# Shaping a minibinder against an ArsR family regulator

The binder covers a largely helical surface of an ArsR family transcriptional regulator from Alphaproteobacteria, where hydrophobic side chains lie among charged ones and loops complete the site.

Target sequence: MSGNVFEGYSDHFDAEVRLVILKALADEPAKAMSDSLIMVVLKEFAVRRSREYLHTQLDWLERQAGAVRLRKAGTAIIAHLTERGQEHLDRDGMIVGIKQPSLPR

Starting binder, 81 residues: DPESDQFFMSLALQAAQNVVRRNGDEDDPEIADLVRQMEEIHARRGEVEVFMPVLRRLIEIYRTKSPEAYKILKLGLKILE

Backbone model:
Amino acid sequence: MSGNVFEGYSDHFDAEVRLVILKALADEPAKAMSDSLIMVVLKEFAVRRSREYLHTQLDWLERQAGAVRLRKAGTAIIAHLTERGQEHLDRDGMIVGIKQPSLPR
Amino acid sequence: DPESDQFFMSLALQAAQNVVRRNGDEDDPEIADLVRQMEEIHARRGEVEVFMPVLRRLIEIYRTKSPEAYKILKLGLKILE
């Protein structure tokens, strides 16, 4: 299915997955993960999508949101959490298209 | 957002089930009871506030049993926060 005017329809699931990705990156000491490691994390949480789906989300997170920075390392893509991405996680400025984290409970 | 809370509880529950299975802990009475509680809370669309203490207990059990399991479960908790 190609992207279209129904961005809001597909955005619900995508927005939730984007939050999972950012939280996984923030949990790493280096604030960075390869695409292969992100795939492993998503599988643990039963988010079973293709590597191409993940690359689409990472591209969006970089280009539209500025929430990650992507670097190629051979055939791997390394995603690094940016200050802007961390600000979203801290609730210091909402990024439209990424689920808002809950307040501490 | 109740729909997102239910979704994230589902993710955390599935991670817990995967961790327990991978560690061969399905027959441990305390662990099995905690997982069943999480399953029940999610199935009845219960509140995150009721779910999180049960998950925290499971995390504490795994803190000394398996660093890998502990890390995955902690991430599940962070996703709910």

Binder helix 1 lays F7, F8, L11 and A15 across target F13, E16, L19, F45 and V47. Helix 4 brings L75 and I79 against target V20, K23, A24 and F45, while helix 3 reaches target R105.

All structures and outcomes here come from comparing computed predictions, not from measurements. Each mutant is built from and judged against the reference, the best binder so far.

## D5->A, F8->L and K71->R

What follows from shortening two helix 1 residues and exchanging a basic one in helix 4? The modelled interface deteriorates sharply. In the reference, F8 rests against target E16, L19 and K99, while D5 and K71 form salt bridges with target R105 and E28. The mutant cannot be placed reliably, and no single mutation can be blamed.

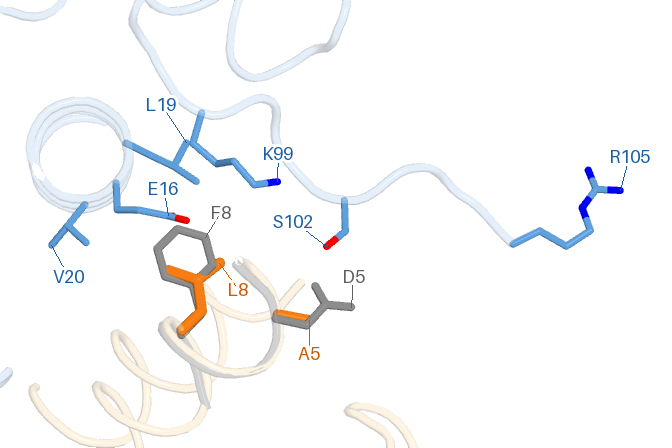
F8->L and D5->A near target E16, L19, K99 and R105, with old side chains gray, new ones orange and target residues blue. These views use one predicted model apiece and draw its polar contacts as dashes; the description keeps to bonds found in a majority of the models.

## M52->W

How does tryptophan fare in helix 3? It is predicted to impair binding greatly. M52 only grazes target R105, whereas W52 lies against it and binder V48 loses its own contact there. The ring may crowd out its neighbor, so a new contact need not be a net gain.

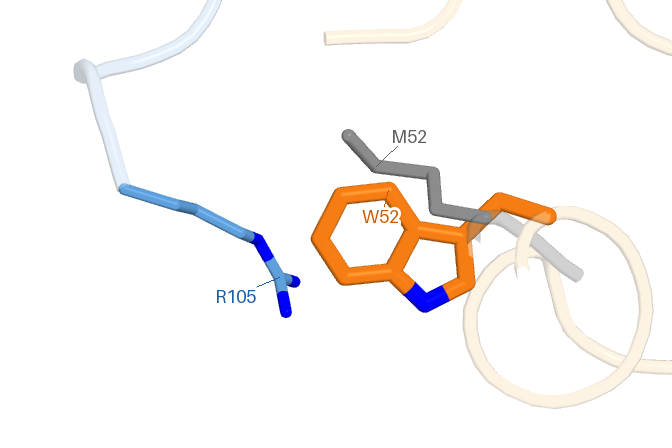
M52->W beside target R105.

## S4->W, L11->W and I79->W

What about three tryptophans across helices 1 and 4? Predicted binding falls steeply. Binder S4 hydrogen-bonds to target E16 and K99, while L11 and I79 both meet target F45. These sites may lack room for bulky rings, though the mutant's position is too uncertain to tell.

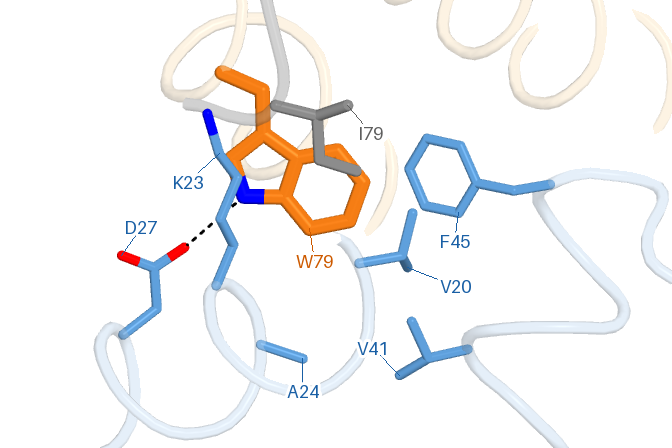
I79->W among target V20, K23, A24 and F45.

## E68->Y

Suppose a helix 4 glutamate becomes tyrosine: what changes? The modelled interface improves greatly. E68 has no steady partner, but Y68 leans on target E44 and hydrogen-bonds to it. A neutral hydrogen-bond donor plausibly suits that carboxylate better than another negative charge does. Binder K71 also gains a salt bridge to target D27, and binder L80 a backbone hydrogen bond to target R105. This mutant becomes the reference.

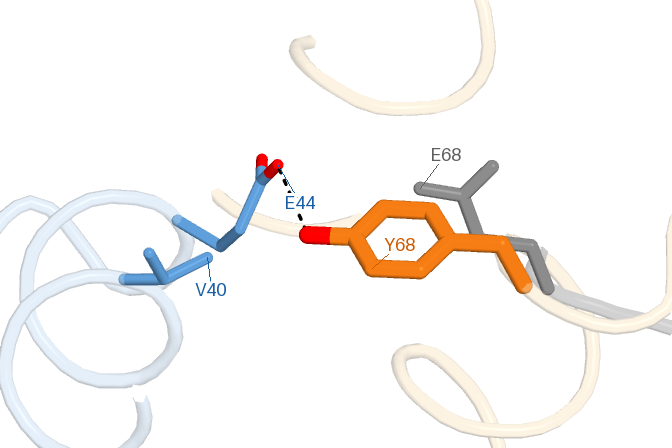
E68->Y with target V40 and E44.

## Q14->L and I79->Q

What if helix 1 loses a glutamine and helix 4 gains one? The pair is predicted to impair binding severely, leaving no dependable arrangement. In the reference, Q14 contacts target A46, and I79 covers target V20 and F45. A polar amide probably suits that hydrophobic patch poorly, but L14 may also contribute.

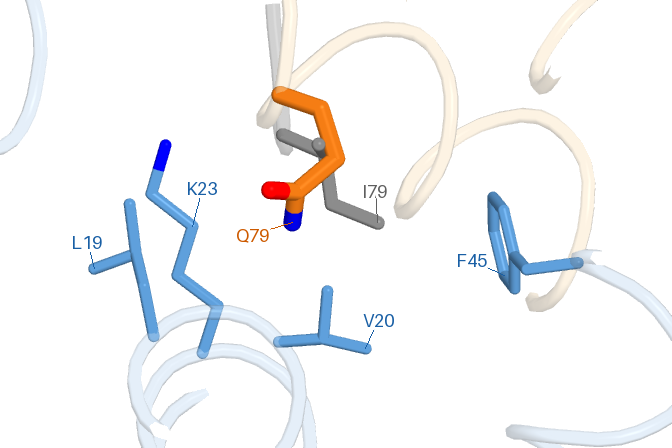
I79->Q near target L19, V20, K23 and F45.

## Q17->R and R22->Q

Does it matter if glutamine and arginine trade places in helix 1? The exchange is predicted to improve binding. Position 17 has no steady target contact either way. At 22, a salt bridge to target E44 becomes a hydrogen bond, and elsewhere binder E49 stops resting against target R105. These contacts do not explain the gain. Both mutations enter the reference.

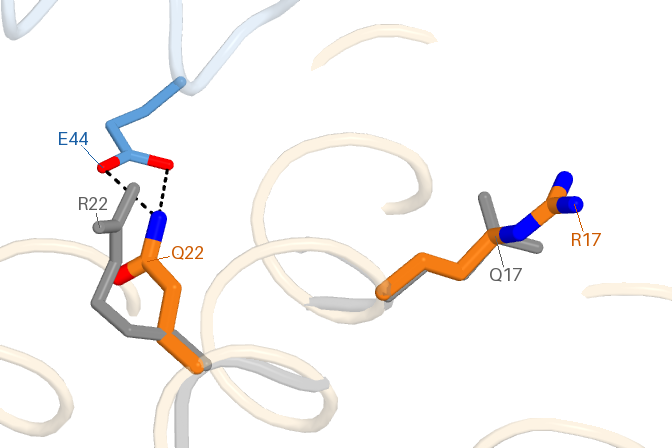
R22->Q and Q17->R with target E44.

## Q14->L and A15->H

What do leucine and histidine do side by side in helix 1? The modelled interface deteriorates drastically, and the binder's placement becomes uncertain. Binder Q14 meets target A46, while A15 sits against target F45 and shares a backbone hydrogen bond with target E44. So close an approach may leave no space for histidine, although its effect is not isolated.

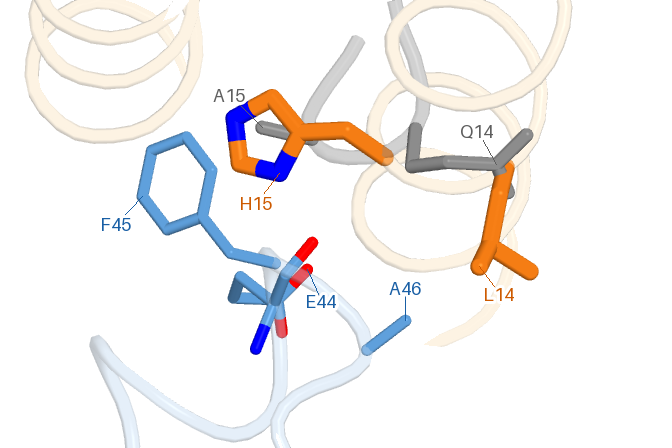
A15->H and Q14->L beside target E44, F45 and A46.

## N18->S, Q22->F and L75->K

How do serine and phenylalanine in helix 1 combine with lysine in helix 4? Binding is expected to suffer heavily. Binder N18 and Q22 hydrogen-bond to target E44, the former to its backbone, and L75 nestles against target K23, A24 and F45. The mutant yields no trustworthy complex, perhaps because it removes those amides and puts charge on a hydrophobic patch.

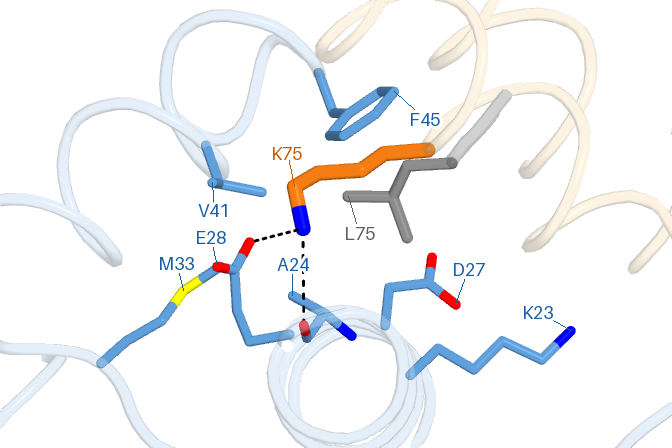
L75->K among target K23, A24, D27, E28 and F45.

## A12->F, V48->Q and K78->Y

What comes of one mutation each in helices 1, 3 and 4? The modelled interface deteriorates greatly. F12, like A12, only brushes target F45, and Q48 loses valine's contact with target R105. Y78 keeps the backbone hydrogen bond to target K23 and lies against target K23 and D27, but cannot form lysine's salt bridge to D27. That loss may matter, as may binder L11 leaving target V47.

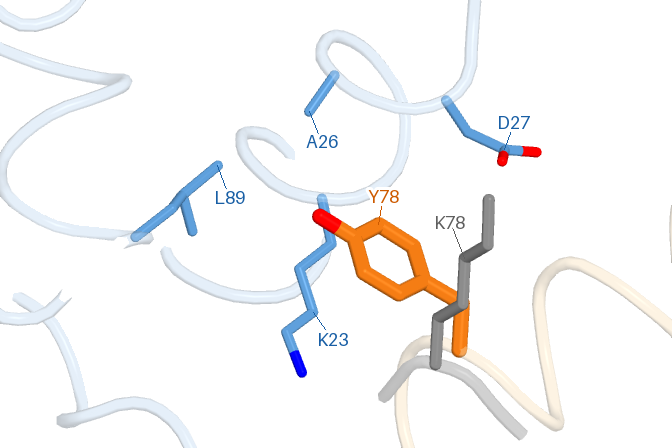
K78->Y near target K23, A26, D27 and L89.

## E81->Q

What happens when the binder's last side chain loses its charge? Predicted binding stays about the same. A backbone hydrogen bond to target K23 gives way to one with the backbone of target S102, apparently an even trade. The reference is unchanged.

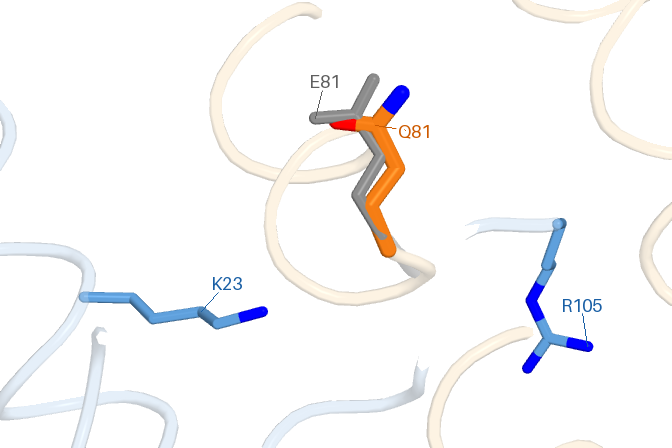
E81->Q with target K23 and R105.

## L11->I, Q14->A and E81->Q

And if that terminal mutation accompanies two in helix 1? The modelled interface improves, and all three are carried forward. I11 keeps target F45 but releases V47, A14 only skims target A46 and its neighbors, and Q81 again bonds to target S102. Binder I79 gains contact with target K23, while binder D5, V48 and L80 lose interactions with target R105. A smaller residue at 14 might let the helices settle differently, but it is not tested alone.

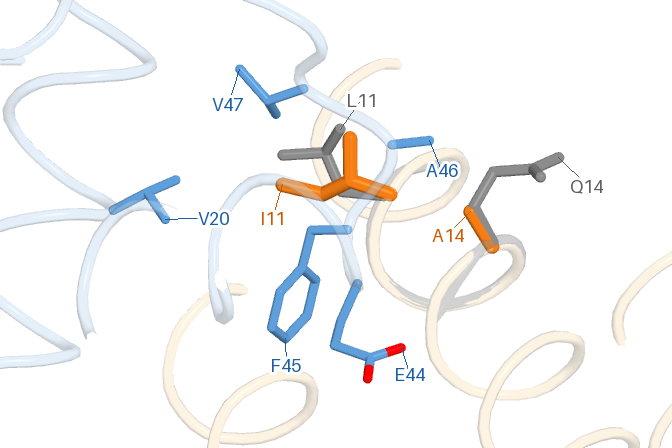
L11->I and Q14->A near target V20, F45, A46 and V47.

## E49->I, L75->R and K78->R

Where do isoleucine in helix 3 and two arginines in helix 4 lead? They are predicted to impair binding badly, with no reliable placement. In the reference, E49 touches target R105, K78 pairs with target D27, and L75 covers target A24 and F45. Charge at 75 is again a suspect, though again it has company.

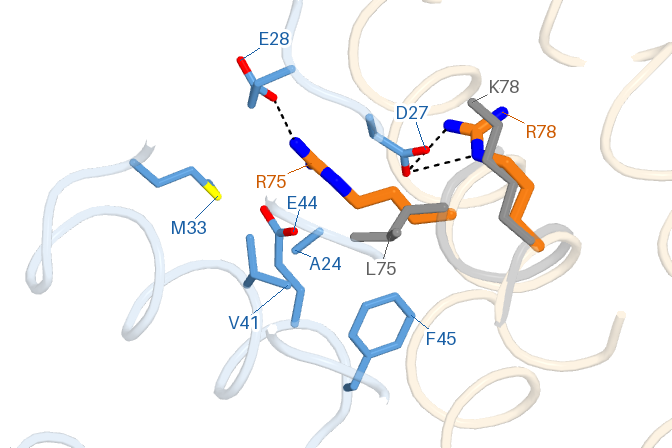
L75->R and K78->R among target A24, D27, E28 and F45.

## D5->S

What does serine do early in helix 1? The modelled interface is essentially unchanged. By now D5 only brushes target S102, and S5 has no steady partner, so there seems little to lose. Binder Q81 gains a backbone hydrogen bond with target L103, but the reference keeps D5.

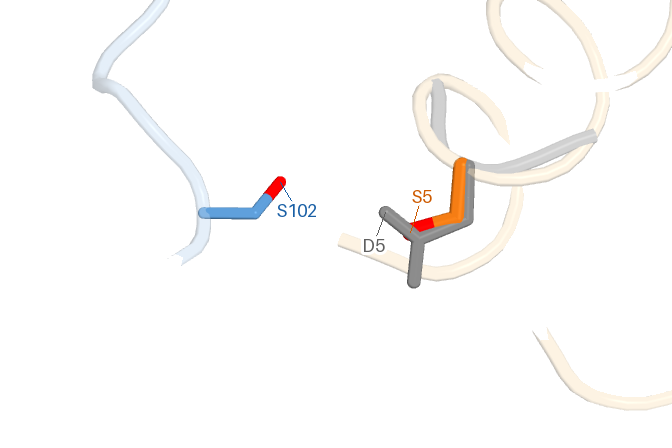
D5->S beside target S102.

## E49->D, K71->L and I79->L

How about a shorter acid in helix 3 and two leucines in helix 4? Expected binding drops sharply. L79 retains isoleucine's contacts with target V20, K23 and F45, but D49 no longer reaches target R105, and L71 gives up the salt bridge to target E28. Those losses are plausible causes, though altered shape at 79 cannot be excluded.

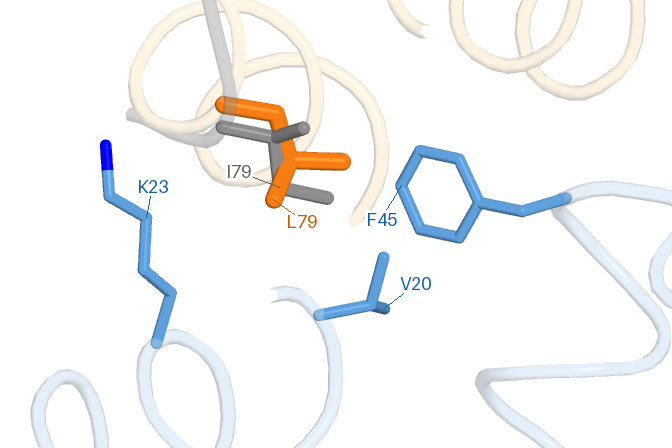
I79->L with target V20, K23 and F45.

## D1->T and I72->L

What results from threonine in the opening loop and leucine in helix 4? Predicted binding holds level, and the reference stands. T1 only grazes target K99, where D1 forms a salt bridge. L72 preserves contact with target E44 and F45, and binder A14 now meets F45 too. The terminal salt bridge appears dispensable, or its loss is offset.

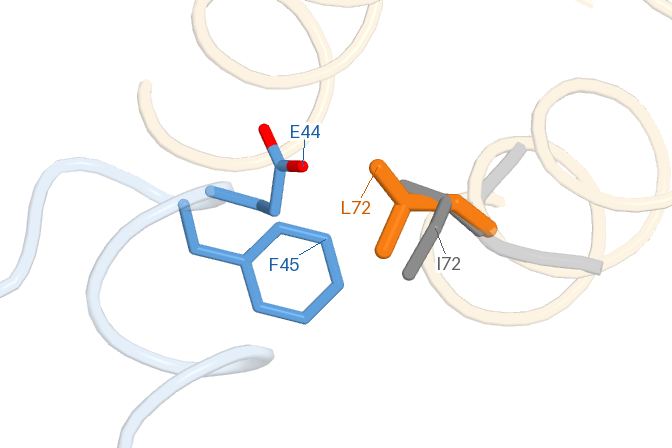
I72->L beside target E44 and F45.

## I11->L

Does returning this helix 1 position to leucine make a difference? Hardly any is predicted. L11 keeps target F45 and regains V47, while binder I79 loses target K23. Either branched side chain seems to serve, and I11 stays.

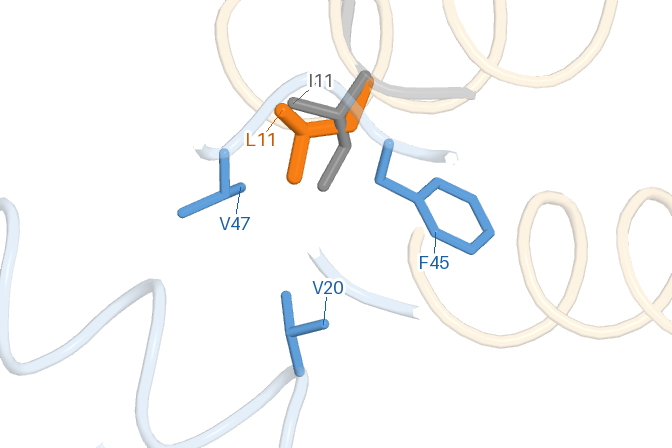
I11->L with target V20, F45 and V47.

## S4->F, D5->T and Q22->F

What do two phenylalanines and a threonine do along helix 1? The modelled interface deteriorates severely, and no credible complex emerges. Binder D5 contributes little contact, but S4 hydrogen-bonds to target E16 and K99, and Q22 to target E44. Phenylalanine side chains cannot make such bonds, which may explain the result.

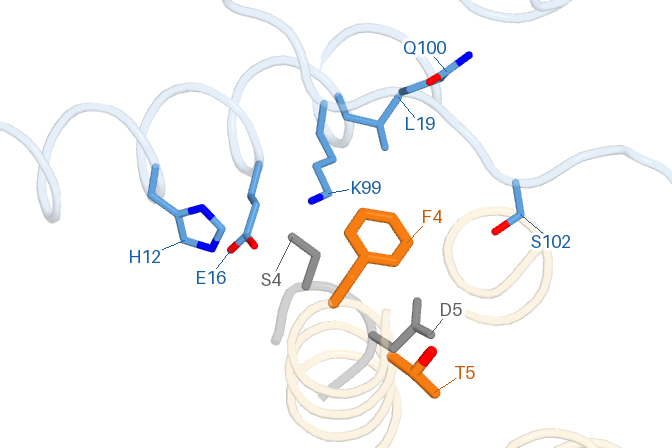
S4->F and D5->T near target H12, E16, K99 and S102.

## The resulting binder and what the target wants

The best design carries L11->I, Q14->A, Q17->R, R22->Q, E68->Y and E81->Q. Its interface is modelled with confidence, and it is predicted to bind far better than the starting binder.

Final sequence: DPESDQFFMSIALAAARNVVRQNGDEDDPEIADLVRQMEEIHARRGEVEVFMPVLRRLIEIYRTKSPYAYKILKLGLKILQ

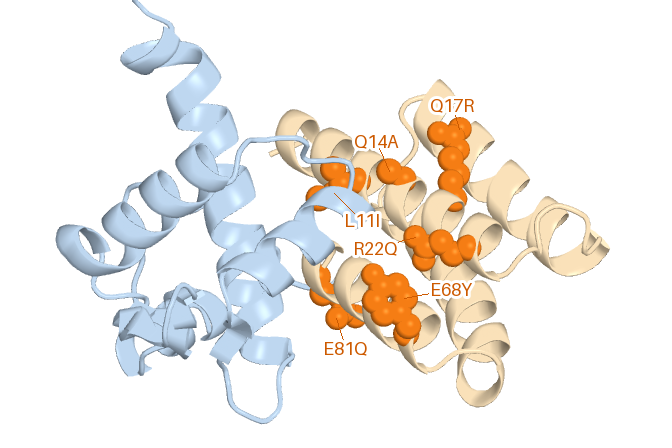
The whole final complex, with the target pale blue, the binder pale orange and side chains that differ from the start as orange spheres.

The predictions favor a snug hydrophobic cover over target V20 and F45, with branched aliphatic side chains at binder 11, 72, 75 and 79 and alanine at 15. Binder F7 and F8 extend that cover around target E16. At target E44 they favor neutral hydrogen-bond donors: binder N18, Q22 and especially Y68, the only mutation predicted to improve binding by itself.

They also favor keeping a small polar residue at binder 4 for target E16 and K99, and lysines at binder 71 and 78 for target E28 and D27. Binder positions 1, 5 and 81 appear more tolerant. The predictions disfavor tryptophan at binder 52 and, on the less certain evidence of combined mutations, bulk at 4 or 15, leucine at 14, phenylalanine at 22, positive charge at 75, and polar or oversized side chains at 79.